Reading a nanobody's interface with N-alpha-acetyltransferase 40

The target, N-alpha-acetyltransferase 40 from Rhabditida: MKADAKKKLVKKATKLINTENAIDGTKRFENISSEKVHFAFSWGTHLSDEEFEWVFQLFVINMRTMYQISQWGYDEVSKKQELRATTSRYIIAKNEDKKPIAYLHYRFDIDFDSAVLYCYEIQVEDKYQVKGIGSALLSIAECLGKKMSMDKLMATVFAFNGNSLAFFHKNGFSVDSSCPDAGDYLILSKPLSD

The starting binder, a nanobody: QVQLQESGGGSVQAGGSLKLSCAASGRGFSLLTVGWFRQAPGQDREFVATISPRPRARYADSVKGRFTISRDNAKNTGYLQMNSLKPEDTAVYYCAASPGGSTRYRDDYEYWGQGTQVTVSS

Here is the predicted structure of the unmutated complex.
Amino acid sequence: MKADAKKKLVKKATKLINTENAIDGTKRFENISSEKVHFAFSWGTHLSDEEFEWVFQLFVINMRTMYQISQWGYDEVSKKQELRATTSRYIIAKNEDKKPIAYLHYRFDIDFDSAVLYCYEIQVEDKYQVKGIGSALLSIAECLGKKMSMDKLMATVFAFNGNSLAFFHKNGFSVDSSCPDAGDYLILSKPLSD
Amino acid sequence: QVQLQESGGGSVQAGGSLKLSCAASGRGFSLLTVGWFRQAPGQDREFVATISPRPRARYADSVKGRFTISRDNAKNTGYLQMNSLKPEDTAVYYCAASPGGSTRYRDDYEYWGQGTQVTVSS
């Protein structure tokens, strides 16, 4: 598929409003989690200030220290802009009380000659970790990426973040061909083939 | 809206090295893909390298292994380290930026610097 055609696919996927309908609902993915959870989609720009604050604070709790010690560094203004960019998309996991407990921040994008669903963040509240919620979020993203004709899922993970590396490996990711030989991060991908 | 300014060009003998910088002013550099393109006299502007905001670097085949693209979001600056330079690398080098993903196509880049001359003598 040529570059112009892939750009059109990414634009179409990015403009998708009824995401849940595009993948025929999310009910079947609830079985992946040992916790009773439900999933909702949102555009980053449509998050309420309360929802956005929760998204940001969960990132801070889980990730800020890793950013600070990395070659990337941490800049709060830039991170908030990234989390609420016009192309930012969210899958939010909620408990039985309808409170958010985890999220996946993703974007549809072009990676050179590939159309991708890029997993920017997967964040799970501490007491809900290691219960399959992250895997359920990734399974939803995989289904969505396939439905929107993306070539692969992608993620970038700090090389010193062993738990995250193990998580992505368990979920079928491997080192992407674009990954640099050196540095404090790895670029991971999962092909989306039939 | 971003404005880009290249620096670090100059003359070097074959086998030498140069490091180009691309200073950005304005907001949102950390959200932009940075590209380097070059144009020799009488030729079309040619893709050299690109780096996404979550840094993934991609290179033209002609520069792989010799050039390294990087970025420093805290300084709003992109870089192109050019090693093992050859006379055919002689060109005006342009920094470019895009709100979209990494791409080799110049038409996908919205912001451009004015260029810096690199000359490699034999």

All structures and binding effects here are inferred by computation, not observed. Residues are numbered sequentially along each chain, without an antibody numbering scheme.

The site centres on target strands bearing D109, D111, Y118, Y120 and Y185, bordered by loops and helices. The binder's CDR2 brings R54 to the target's E82 and E121, and R56 and R58 to its D111. CDR3 runs along target residues 109 to 113 and also reaches K7, while CDR1 rests against the target's Q81 and E82. Each variant makes substitutions in the incumbent, the best binder so far, and is compared with it.

1. Problem: In predicted binding, is A57K an improvement or a regression over the starting design? Solution: Neither; it performs on par and is not kept. In CDR2, A57 only grazes the target's S178, and lysine only grazes its Y185. The binder's T50 also loses contact with the target's F112. The added charge finds no partner, which may be why it earns nothing.

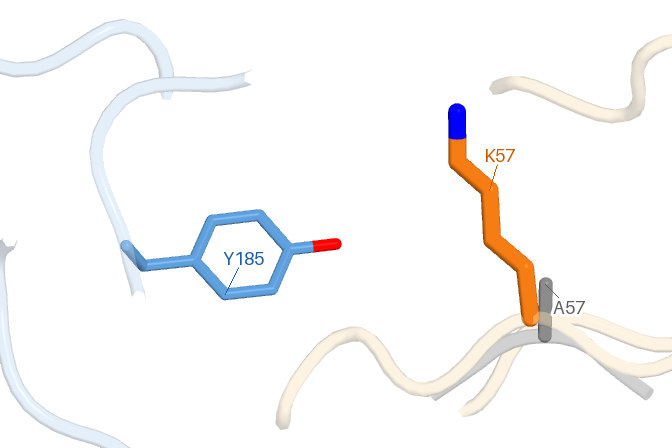
A57K beside the target's Y185, with the old side chain gray, the new one orange and target residues blue. The close-ups each come from a single predicted structure, whose polar contacts are dashed; only those that persist from model to model count as bonds in the text.

2. Problem: What happens to predicted affinity when R56K/D108G is introduced? Solution: It falls sharply, and the incumbent stays. R56 in CDR2 lies against the target's Y118, M154 and I187, with a salt bridge to D111 and a hydrogen bond to Y118. D108 in CDR3 pairs with the target's K7. Lysine lacks arginine's flat, branched tip, and glycine cannot form a salt bridge. However, the variant cannot be placed reliably on the target, so its contacts are unknown and neither substitution can be singled out.

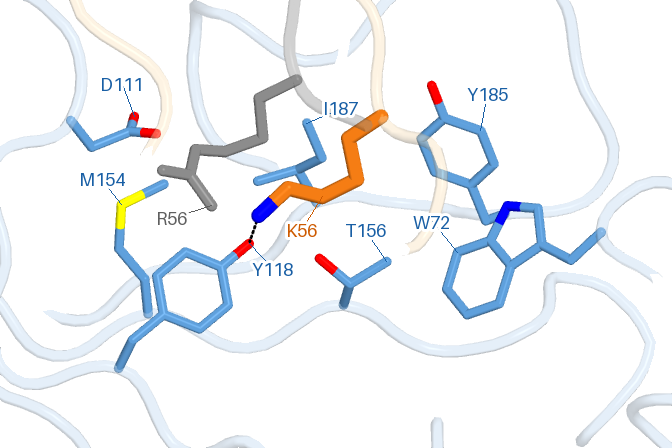
R56K with target residues including D111, Y118, M154 and I187.

3. Problem: Would R56N/A57I/S102T be a modelled gain or loss for binding? Solution: A gain, and all three carry forward. N56 gives up the salt bridge to the target's D111 but hydrogen-bonds to its Y118 and S178. I57 pairs backbone to backbone with the target's S178 and rests on P180. In CDR3, T102 keeps serine's backbone pairing with the target's F112, drops that with I110, and adds a hydrogen bond to D111. The binder's R58 gains links to the target's D176 and S177, while R54 loses E121 but bonds to T156. Closer engagement of the target loop around S178 may explain the gain, though the credit cannot be divided.

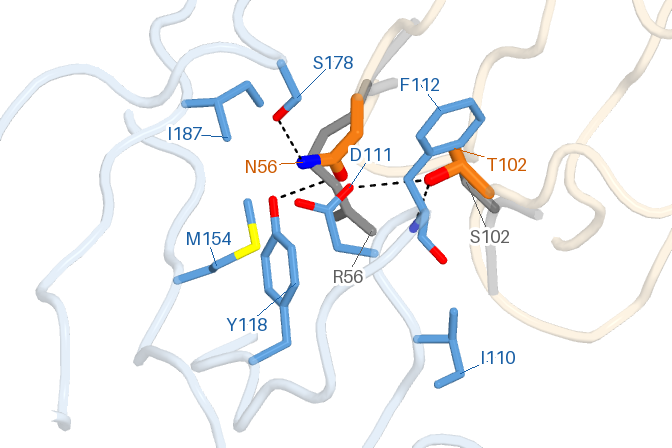
R56N and S102T with target residues including D111, F112, Y118 and S178.

4. Problem: Is I57F/G101H expected to increase affinity? Solution: No; a large decrease is expected, so both are dropped. F57 still touches the target's P180 but loses the backbone pairing with S178, and the binder's N56 and R58 lose their hydrogen bonds to that loop. In CDR3, H101 replaces glycine's backbone bond to the target's D109 with a side-chain bond and packs against D109 and I110. Extra bulk at either position may pry CDR2 away from the loop.

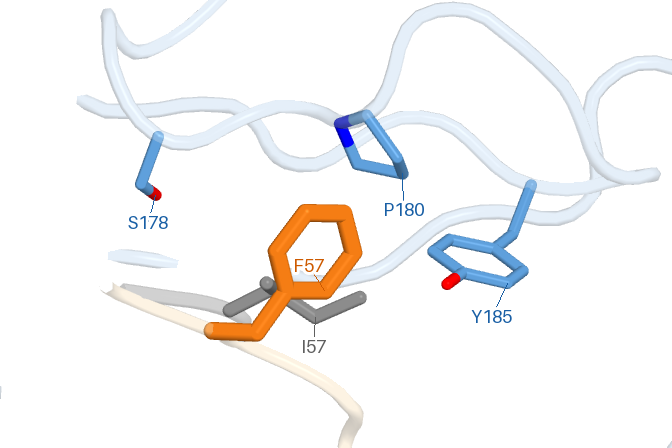
I57F with the target's S178, P180 and Y185.

5. Problem: Characterise the predicted effect of L31I/R54W/G100V on binding. Solution: Unfavourable: binding suffers, and the incumbent stands. In CDR1, I31 touches the target's Q81 and E82 as leucine does. In CDR3, V100 adds packing against the target's I110. W54 keeps CDR2 against the target's Y118 and Y120 but forfeits the salt bridge to E82, and the binder's N56 loses its hydrogen bond to Y118. Those polar losses plausibly outweigh the new hydrophobic contact, though no substitution is tested alone.

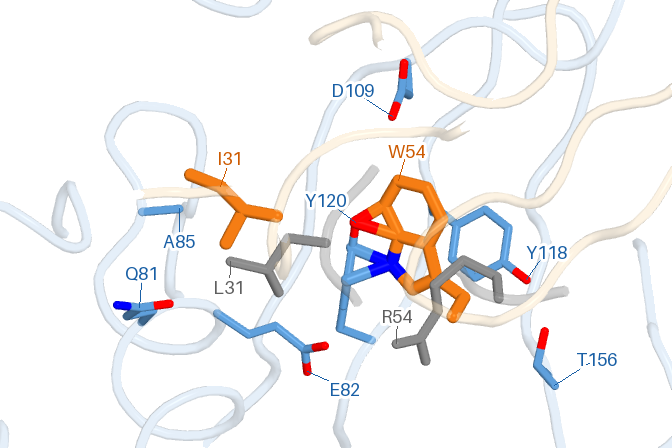
R54W and L31I with target residues including Q81, E82, Y118 and Y120.

6. Problem: May I ask whether P55G is bad news for predicted binding? Solution: No, it's good news, and G55 joins the incumbent. Proline packs against the target's Y185, whereas glycine hydrogen-bonds to it through the backbone. Next door, the binder's R54 bonds to the backbone of the target's Y120 and N56 reaches I187, although R58 loses its salt bridge to D176. Removing the rigid ring probably lets CDR2 settle more comfortably into the site.

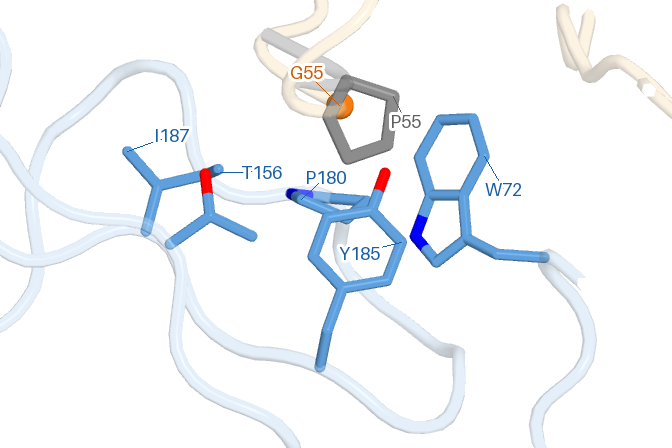
P55G with target residues including W72, Y185 and I187.

7. Problem: Is the G28P variant a computed improvement or regression over the incumbent? Solution: Neither; it performs on par and is set aside. This CDR1 glycine merely brushes the target's Q81, and proline brushes S78 and Q81. Stiffening the backbone seems to matter little so far toward the interface's edge.

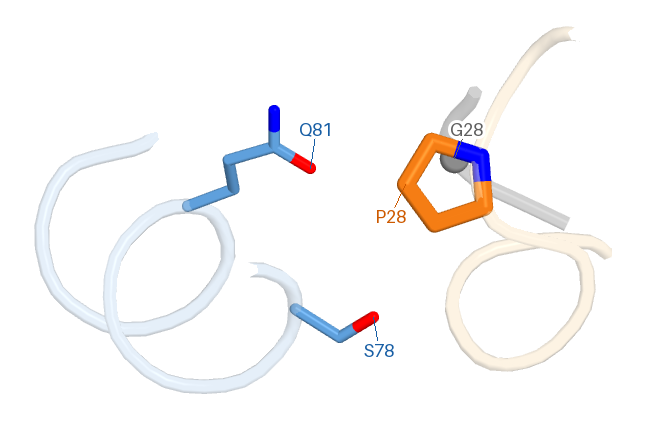
G28P with the target's S78 and Q81.

8. Problem: What happens to modelled affinity with P53N/R58H/G100R? Solution: It drops steeply, and none is kept. The binder adopts a different pose. R100 in CDR3 reaches the target's E82 and Y120, partners of R54 in the incumbent. H58 in CDR2 leaves arginine's contacts with the target's D111, F112 and S178 for I110, while position 53 remains marginal. A long cation replacing glycine may compete for R54's place, but with the whole binder shifted, blame is uncertain.

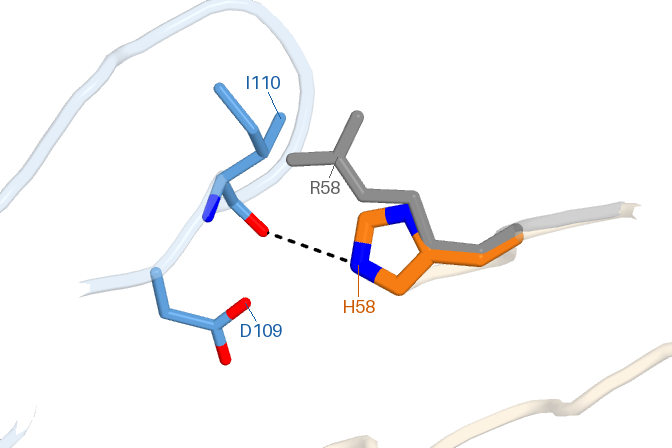
R58H with the target's D109 and I110, the old binder laid onto the new pose.

9. Problem: Would R54K/D108T be a predicted gain or loss? Solution: A loss, so the incumbent remains. K54 still lies on the target's Y118 and Y120, but it loses the salt bridge to E82 while staying near the like-charged K79. T108 touches the target's K7 without aspartate's charge pairing. Either lost salt bridge could be responsible, and keeping a positive charge at 54 does not by itself preserve arginine's contacts.

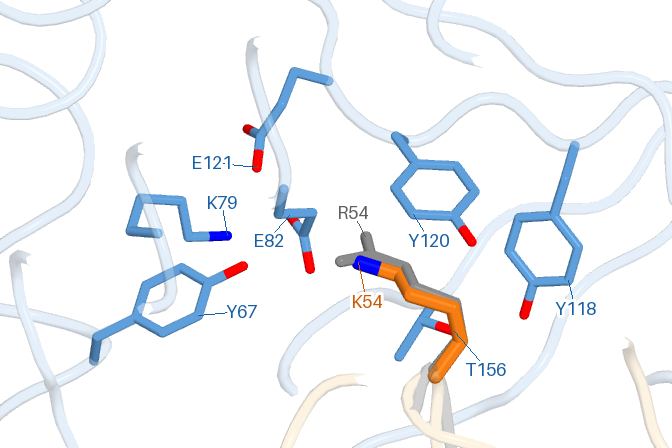
R54K with target residues including K79, E82, Y118 and Y120.

10. Problem: Is G28K expected to raise affinity? Solution: No; no change is expected, and glycine stays. Lysine makes no lasting target contact, and the binder's L31 slips off the target's Q81 at no evident cost. This again suggests that position 28 is peripheral.

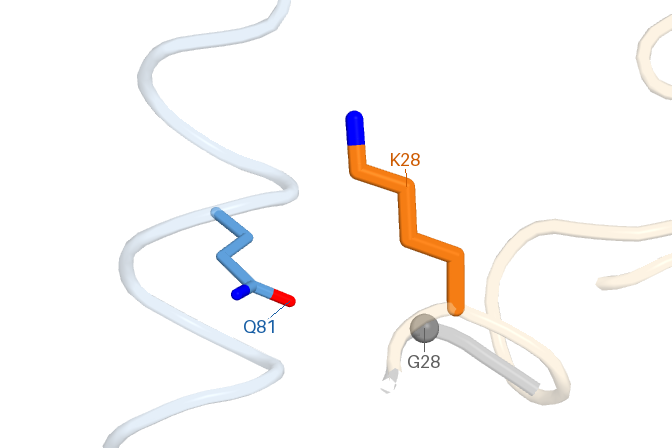
G28K beside the target's Q81.

11. Problem: Characterise the computed effect of R27Y/G28N. Solution: Neutral: binding is essentially unaltered, and the incumbent stays. In CDR1, Y27 loses arginine's faint contact with the target's V77 and Q81. N28 hydrogen-bonds to the target's S78 and Q81, while the binder's L31 again leaves Q81. Hydrogen bonds at an exposed rim may do little more than replace those to water.

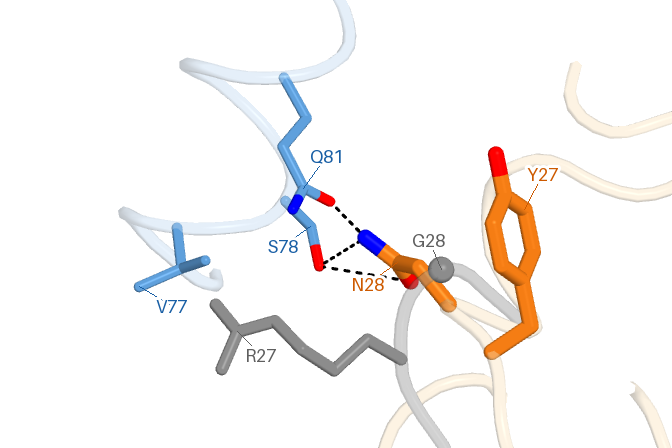
G28N and R27Y with the target's V77, S78 and Q81.

12. Problem: Is P53D/R58H, if I may ask, bad news for modelled binding? Solution: No, it's good news, and both carry forward. Where proline barely meets the target's W72, D53 hydrogen-bonds to its Y120, despite lying near the like-charged E82. H58 keeps the packing on the target's F112 and S178, trades the D111 salt bridge for a hydrogen bond, and removes a positive charge near K152. The binder's T102 regains backbone pairing with the target's I110. Relieved repulsion or the new bonds could explain the gain. R58H also appears in variant 8, so its accompanying substitutions evidently matter.

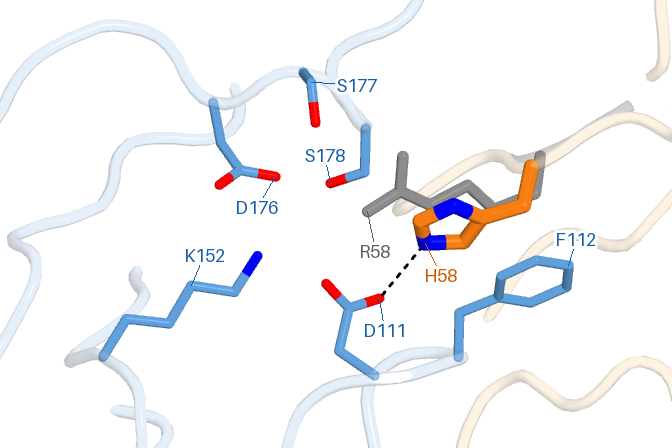
R58H with target residues including D111, F112, K152 and S178.

13. Problem: Is G55Q/H58N a predicted improvement or regression? Solution: A regression, and it is discarded. Q55 keeps the backbone bond to the target's Y185 and adds side-chain contacts with it. N58 retains the target's F112 but loses D111 and S178, and the binder's T102 loses its pairing with I110. Asparagine may be too small to span histidine's partners, or glutamine may restrict the loop; the variant cannot separate these explanations.

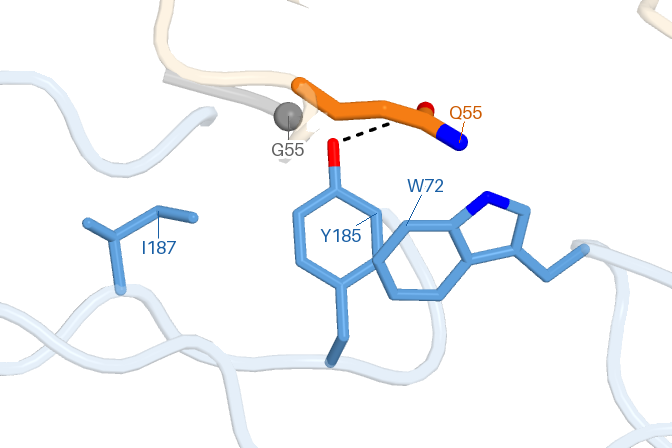
G55Q with the target's W72, Y185 and I187.

14. Problem: What happens to computed affinity when D53S/Y105W is introduced? Solution: It holds steady, and the incumbent is retained. S53 loses the hydrogen bond to the target's Y120 but also the repulsion from E82, and the binder's R54 regains its bond to the Y120 backbone. These effects may cancel. In CDR3, W105 rests on the target's A3 as tyrosine does, so the larger ring finds no new partner.

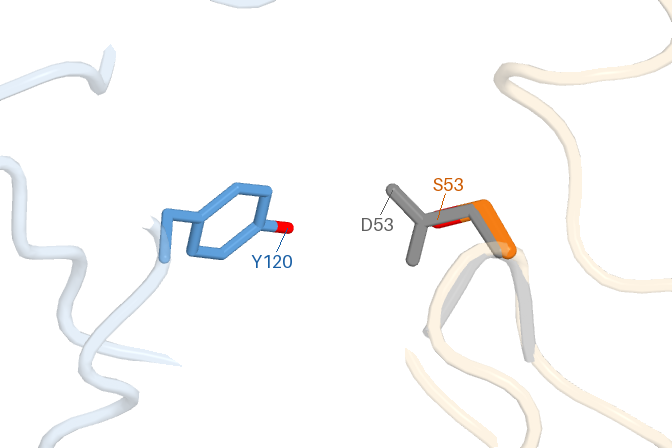
D53S beside the target's Y120.

15. Problem: Would N56L be a gain or a loss in modelled binding? Solution: A loss, so asparagine stays. Leucine spreads across the target's D111, Y118, M154, S178 and I187, but cannot make asparagine's hydrogen bonds to Y118 and S178. Despite its hydrophobic lining, this pocket seems to want a side chain that satisfies its polar groups.

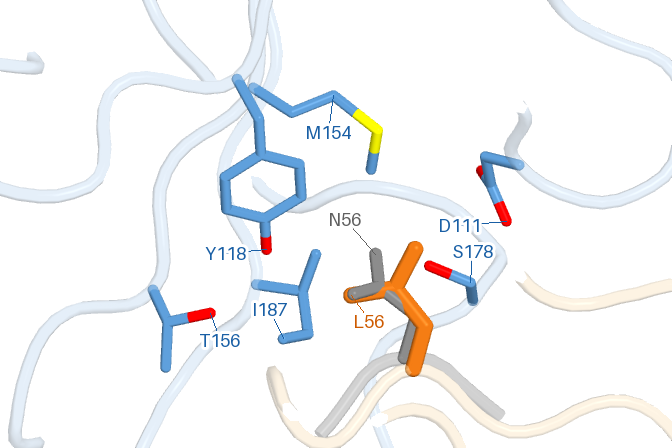
N56L with target residues including D111, Y118, S178 and I187.

16. Problem: Is T102Y expected to increase affinity? Solution: No; a decrease is expected, and threonine is kept. Tyrosine still hydrogen-bonds to the target's D111 and pairs with the F112 backbone, but loses the I110 pairing and threonine's side-chain bond to that backbone. In CDR2, D53 loses the target's Y120, and R54 swaps E82 for D109. The bulky ring appears to disturb the fit well beyond its own position.

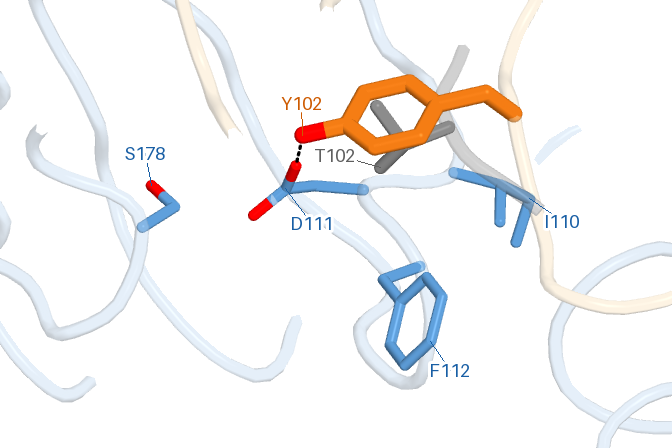
T102Y with the target's I110, D111, F112 and S178.

The best design overall is variant 12, which carries P53D/P55G/R56N/A57I/R58H/S102T. It is predicted to bind far better than the start, with a confidently modelled interface.

Its sequence: QVQLQESGGGSVQAGGSLKLSCAASGRGFSLLTVGWFRQAPGQDREFVATISDRGNIHYADSVKGRFTISRDNAKNTGYLQMNSLKPEDTAVYYCAASPGGTTRYRDDYEYWGQGTQVTVSS

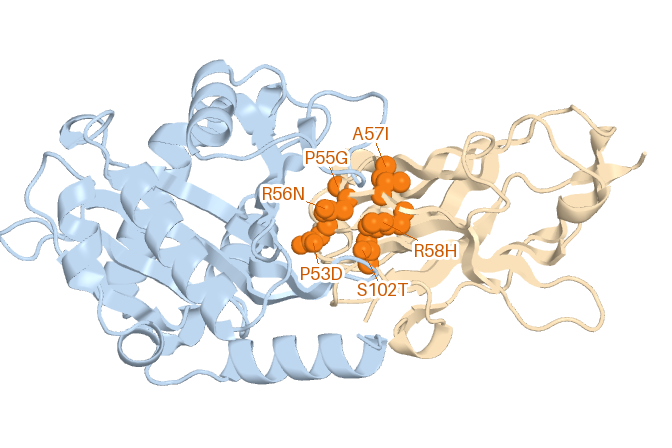
The final complex, with the target pale blue, the binder pale orange and side chains that differ from the start as orange spheres.

The predictions favour a binder whose CDR2 and CDR3 carry the interface through closely fitted polar contacts. The clearest preferences, each tested alone, are glycine over proline at 55 beside the target's Y185, asparagine over leucine at 56 for its Y118 and S178, and threonine over tyrosine at 102 along its I110 to F112.

Combined substitutions give less certain support to R54 for the target's E82, I57 for its S178 and P180, H58 for its D111 and F112, and D108 for its K7. Aspartate or serine appears acceptable at binder position 53, and tyrosine or tryptophan at 105, while the changes at 27 and 28 make little predicted difference.

The predictions advise against bulk at 102, and more tentatively against enlarging I57, G100 or G101 or giving up the salt bridges at 54 and 108. Above all, they disfavour trading well-placed hydrogen bonds for broader hydrophobic contact.